The target was an immunity protein 35 domain-containing protein from Streptomyces, with the sequence: MLSKEEALDFAAALLRRVYPEKTDSLVMVPEKCVEYAYGWAIAFDWKEHIETGDWLLSPITSVVIVPHDGGKAHFPPSVLPVDDYMHRRASGDWPPKE

The starting design was an 82-residue minibinder: GPLEEIKREFEKALPELKELAKKNKDLKFIDDVAREMLDGFFEIVDAVAKENPEITEEDVILFFAELKDMLSDVMKEIKANN

Co-folded model of the target and the binder:
Amino acid sequence: MLSKEEALDFAAALLRRVYPEKTDSLVMVPEKCVEYAYGWAIAFDWKEHIETGDWLLSPITSVVIVPHDGGKAHFPPSVLPVDDYMHRRASGDWPPKE
Amino acid sequence: GPLEEIKREFEKALPELKELAKKNKDLKFIDDVAREMLDGFFEIVDAVAKENPEITEEDVILFFAELKDMLSDVMKEIKANN
């Protein structure tokens, strides 16, 4: 089981790798992080979005998934609510069978 | 590949948004149209990714970010010219 602090570190590492040019803009949002049976949904934002409120400056997804089972930090699928994804992962109902 | 085709279509749509902005000076309306346009392209990308398993969720997120950056640049230009 990962602590919130451990999950934040893994999520930040993913985000710095994926968005190397936005490392100085990255803001982790610990108060919006949610723990599920499968793992953490770790919240983040861009400084420029926080400062301006401009929707065009927001991140595409504002969460990173960090599994408790030692799997890689990753982005949730864009087509599902995060709650649905996390519950499917926990129950072994992932990936979809069709 | 298929994401490159979508990018080309998006690039064609950007001048159309500029033309609409010349005909309609309501910046709130133009912003709403831009958001609807981006959402529509995101739906297309999601459909393509579902059909092409080699396209990862990371690939999709990075591609969305690229489209959003392109639109952001166009919207800045529109606002500066209005």

The site comprised target residues L14, V18, W55, L56 and L57 in helices, and Y19, S58 to T61 and F75 to S78 in loops. From helix 2 of the starting binder, D31, R35 and L38 gathered around target W55, while F42 met target I60. Helix 3 spanned the largely hydrophobic site, with binder K68 hydrogen-bonding to target W55 and S58. All structures and effects on binding were computed rather than measured.

## Candidate 1: S72->K

With S72->K, the target was predicted to be held about equally tightly. Serine at this helix 3 position had only grazed target L56 and L57, whereas the longer lysine rested against L57. The added contact brought no clear benefit, and the starting design was retained.

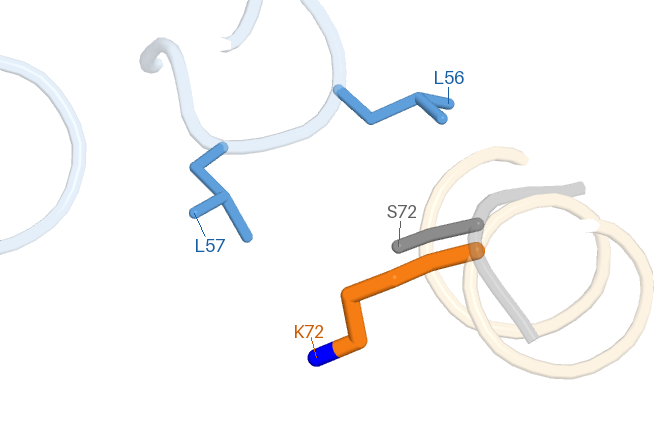
S72->K beside target L56 and L57, with the old side chain gray, the new one orange and target residues blue. Here and below, any dashes link polar atoms that lie close in one sampled model; the text follows the consensus of the predictions, so the two can differ.

## Candidate 2: A34->Y/F64->Y

After A34->Y/F64->Y, predicted affinity was far lower. On helix 2, Y34 lost alanine's faint contact with target W55, and on helix 3, Y64 only brushed target I60, where phenylalanine had packed. The binder shifted, bringing its P2 and L3 to target S78 and drawing its D31 and R35 off target W55. Either tyrosine might have been too large for the original arrangement.

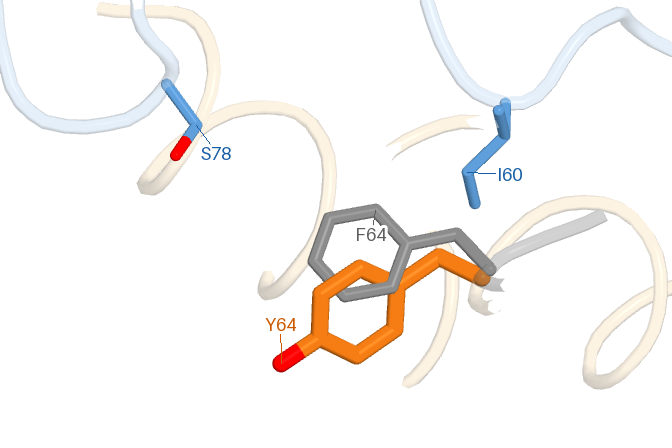
F64->Y with target I60 and S78.

## Candidate 3: E58->K

E58->K was assessed as a probably worse binder in the model. The helix 3 glutamate had formed a salt bridge with target R17 and lain against target V18. Lysine kept only a trace of the V18 contact, and its positive charge was presumably unwelcome near the arginine.

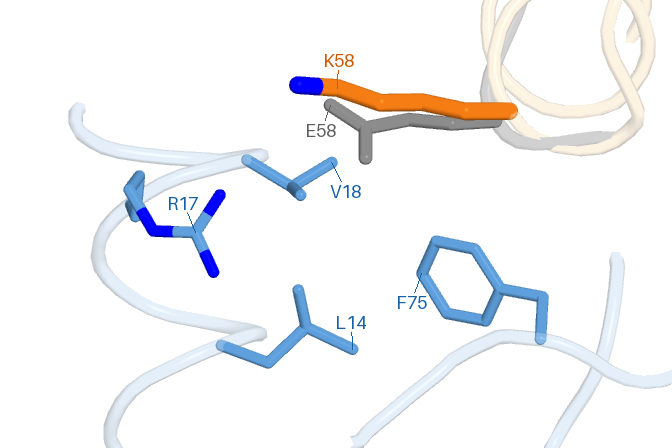
E58->K with target L14, R17, V18 and F75.

## Candidate 4: E57->M/S72->K

E57->M/S72->K seemed to diminish computed affinity greatly. Binder E57, on helix 3, had packed against target P77 and hydrogen-bonded to the backbone of target S78; methionine merely skimmed that loop. K72 again reached target L57, but binder F42, D46 and L62 lost packing contacts. Since S72->K alone had been neutral, the methionine was the likelier cause.

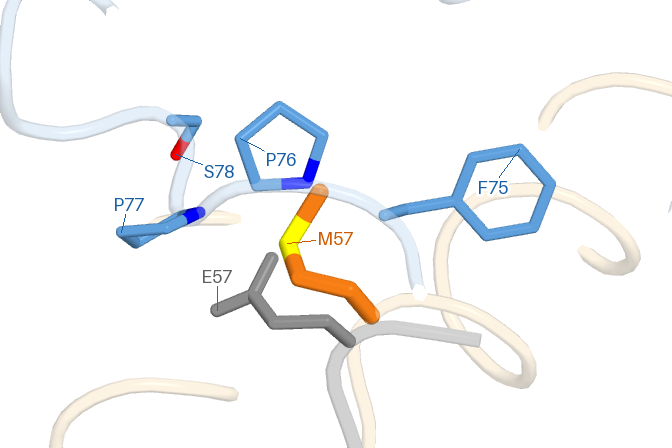
E57->M with target F75, P76, P77 and S78.

## Candidate 5: E57->L

E57->L was informative because it impaired predicted binding on its own. Leucine found target F75 but gave up glutamate's contacts with target P77 and S78, and binder D46 also lost its hydrogen bond to S78. New hydrophobic packing apparently could not replace the polar contacts with this loop.

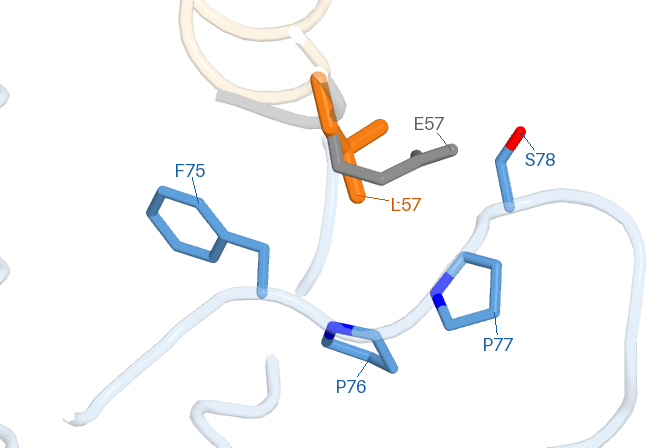
E57->L beside the target loop from F75 to S78.

## Candidate 6: D31->G

The D31->G variant's engagement with the target was expected to fade sharply. The helix 2 aspartate had both hydrogen-bonded to and leaned on target W55, and without it the binder could not be placed reliably. Glycine removed those side-chain interactions and may also have loosened the helix.

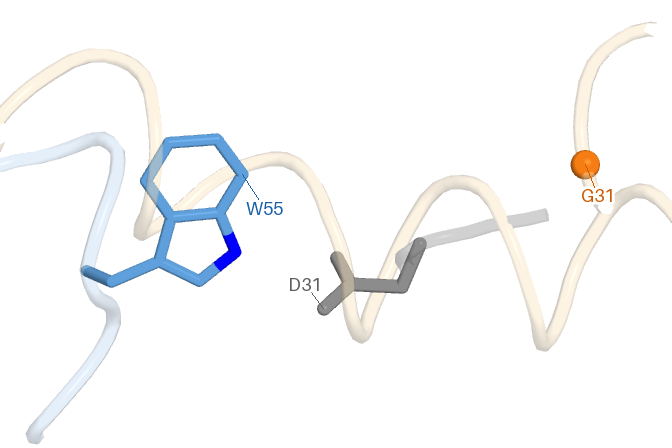
D31->G laid onto the earlier design's pose, with target W55.

## Candidate 7: R35->Y/I61->L

With R35->Y/I61->L, the target was predicted to be held far more weakly. Y35 still lay against target W55, and binder L61, on helix 3, met target I60, T61 and F75 just as isoleucine had. The contacts therefore did not explain the loss, nor could it be assigned to either mutation.

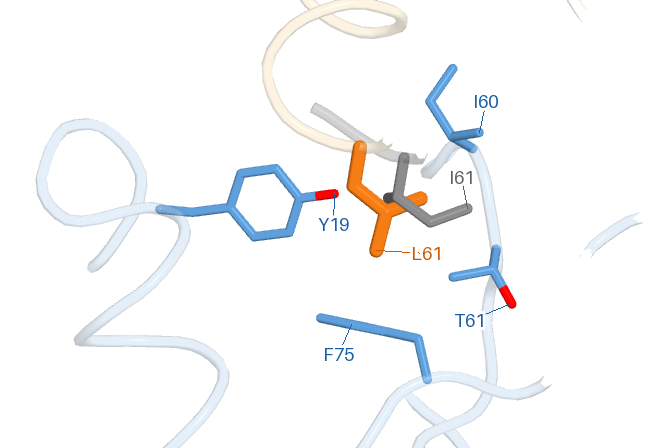
I61->L with target Y19, I60, T61 and F75.

## Candidate 8: R35->Q/F42->K

After R35->Q/F42->K, modelled affinity was much lower, and no dependable complex emerged. These helix 2 positions had covered target W55 and I60, respectively. A shorter side chain beside the tryptophan, or a charge in place of the aromatic ring, could each have undermined that packing.

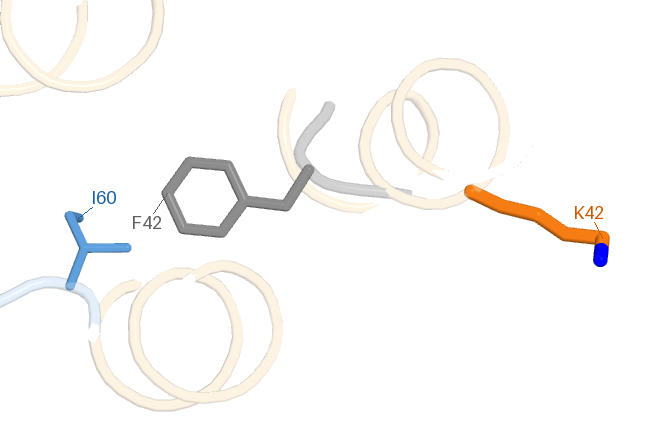
F42->K superimposed on the earlier design's pose, with target I60.

## Candidate 9: D31->S/R35->F

D31->S/R35->F was predicted to give a far worse binder. Both original residues had contacted target W55, and the variant's position on the target was uncertain. Serine may have been too short to preserve aspartate's hydrogen bond, although the phenylalanine could also have contributed.

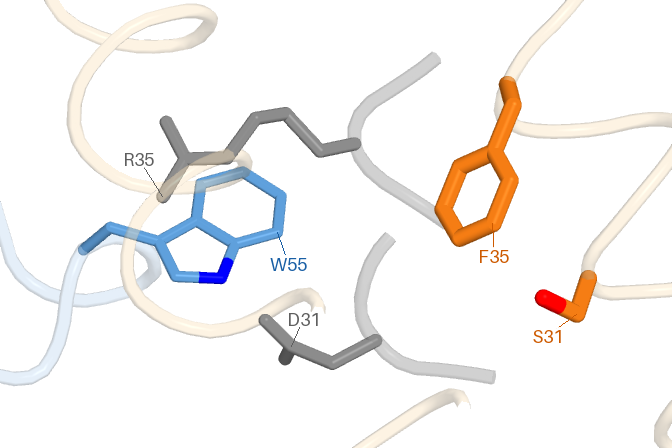
D31->S/R35->F laid onto the earlier design's pose, with target W55.

## Candidate 10: L62->A

L62->A appeared to diminish predicted affinity severely. The helix 3 leucine had nestled against target V18 and Y19, whereas alanine made no lasting contact. This hydrophobic patch seemed to require a side chain long enough to reach it.

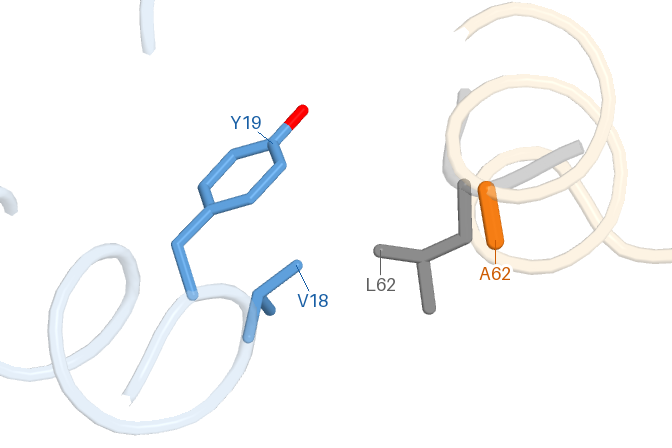
L62->A with target V18 and Y19.

## Candidate 11: D59->E/S72->K

D59->E/S72->K was informative because it improved predicted binding. On helix 3, K72 packed against target L57, while binder position 59 had no stable target contact before or after; binder L62 lost its contact with target Y19. As S72->K alone had been neutral, E59 probably contributed, alone or with the lysine. The contacts did not show how, though glutamate generally favors helices more than aspartate does. Both mutations were carried forward in the best design so far.

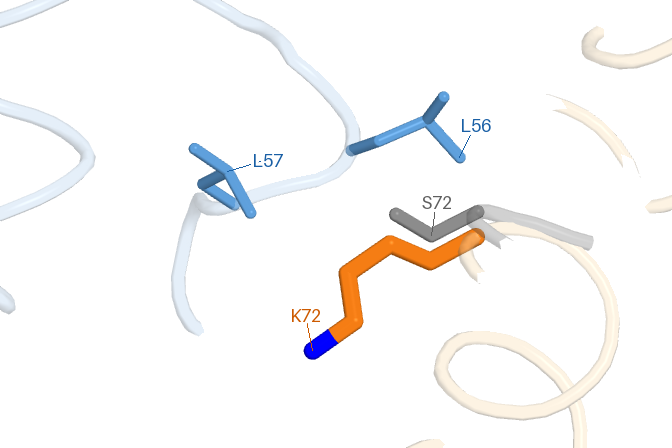
S72->K with target L56 and L57.

## Candidate 12: I61->R

The I61->R variant's predicted engagement fell far below that of the best design so far. Arginine retained target T61 and F75, reached target S78 and hydrogen-bonded to the backbone of target P76, but left target I60. Placing a charge among these largely nonpolar residues probably cost more than the hydrogen bond returned.

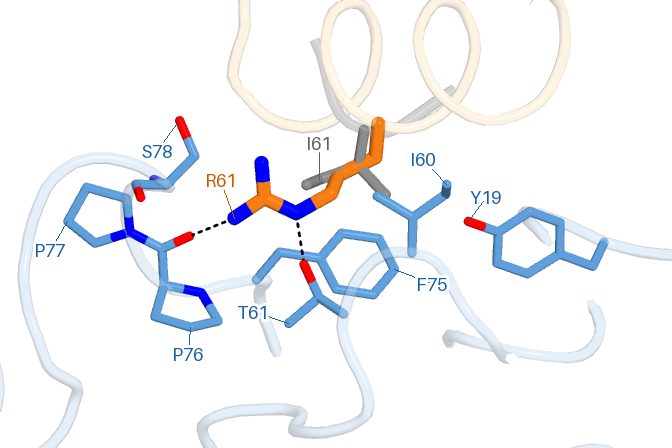
I61->R with target Y19, I60, T61 and F75 to S78.

## Candidate 13: F42->Y/L71->H

With F42->Y/L71->H, the target was expected to be held much more weakly. Binder F42 had rested on target I60, and L71, on helix 3, on target L56; the variant had no trustworthy placement. Both mutations brought polar groups to aliphatic partners, a plausible penalty, but their effects were not separated.

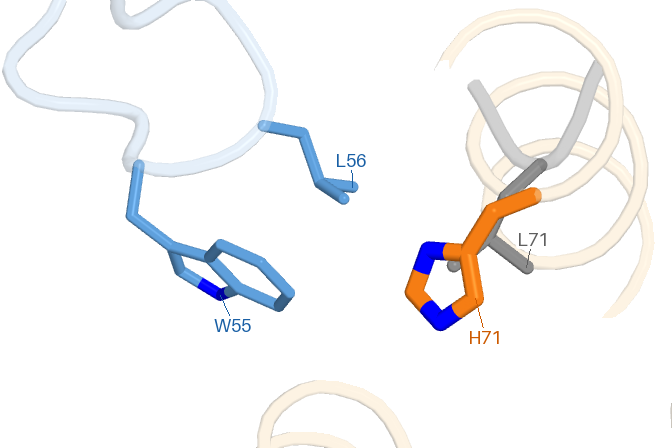
L71->H overlaid on the earlier design's pose, with target W55 and L56.

## Candidate 14: A34->M/V60->I

After A34->M/V60->I, computed affinity was lower. Methionine packed against target W55, which alanine had only grazed, while binder I60, on helix 3, lost valine's slight contact with target S78. Binder E57 and L62 regained contacts with target S78 and Y19, but binder M75 left target L56. The larger side chains may have subtly altered how the helices sat.

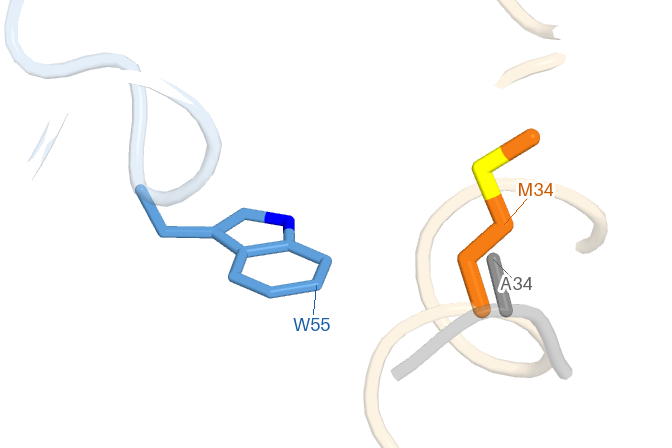
A34->M with target W55.

## Candidate 15: R35->Q/F64->Y

R35->Q/F64->Y was modelled as a much worse binder. The original residues had packed against target W55 and I60, and no convincing arrangement was found for the variant. Each mutation had appeared in an earlier unfavorable pair, but neither was tested alone, so responsibility remained unresolved.

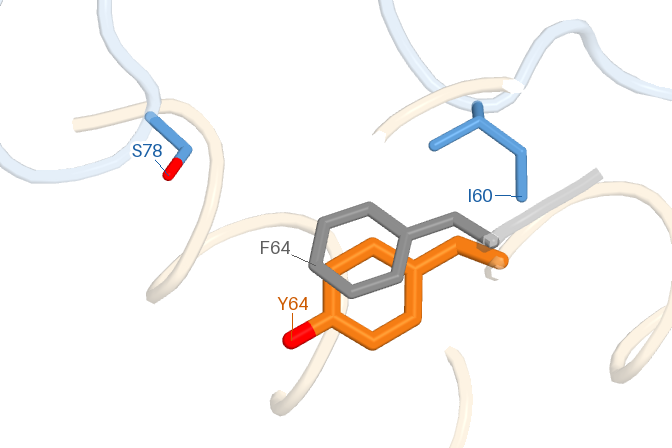
F64->Y laid onto the earlier design's pose, with target I60 and S78.

## Candidate 16: F64->K

F64->K seemed to enhance predicted affinity, and it was retained. Lysine packed against target I60 as phenylalanine had, while binder D46 lost its contact with target V79, so the contacts offered no clear explanation. Possibly the flexible hydrocarbon stem covered the isoleucine while the charged tip reached solvent, an arrangement less available to a rigid ring.

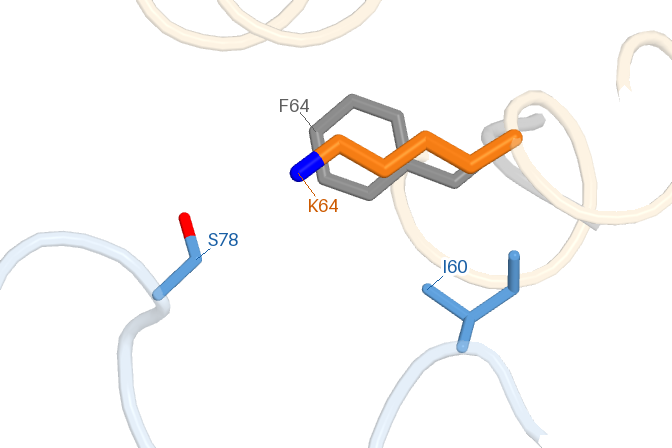
F64->K with target I60 and S78.

## The resulting design

The best design overall carried D59->E/F64->K/S72->K and was predicted to bind far better than the starting design: GPLEEIKREFEKALPELKELAKKNKDLKFIDDVAREMLDGFFEIVDAVAKENPEITEEEVILFKAELKDMLKDVMKEIKANN

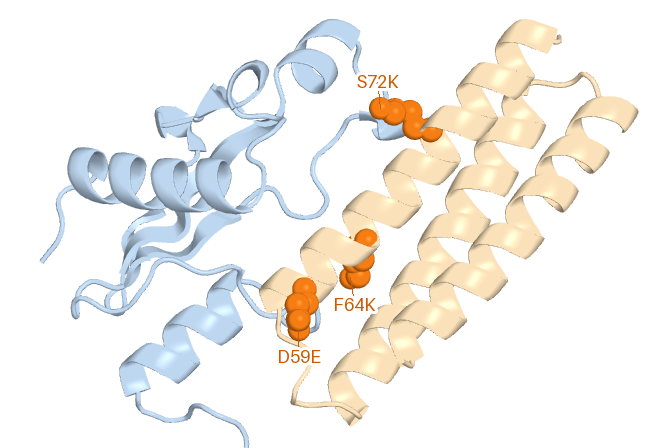
The final complex, with the target pale blue, the binder pale orange and side chains that differ from the start as orange spheres.

On helix 2, the predictions favored a hydrogen-bonding aspartate at binder position 31, with R35 and L38 around target W55, F42 against target I60, and D46 bonded to target S78. On helix 3, they favored aliphatic side chains at the hydrophobic patches: binder I61 against target I60, T61 and F75, L62 against target V18 and Y19, and L71 and M75 against target L56. Long lysines suited positions 64 and 72, the latter in company with E59, while K68 supplied hydrogen bonds to target W55 and S58. Binder L38, D46, K68 and M75 were never varied, and R35, F42 and L71 were changed only in pairs, so their preferences were less certain.

Glutamate was preferred at binder positions 57 and 58, although the final model showed only their packing against target P77 and V18. The predictions disfavored hydrophobic replacements at binder position 57, positive charge at 58 or 61, truncation at 31 or 62, and every pair that introduced an aromatic residue at the interface.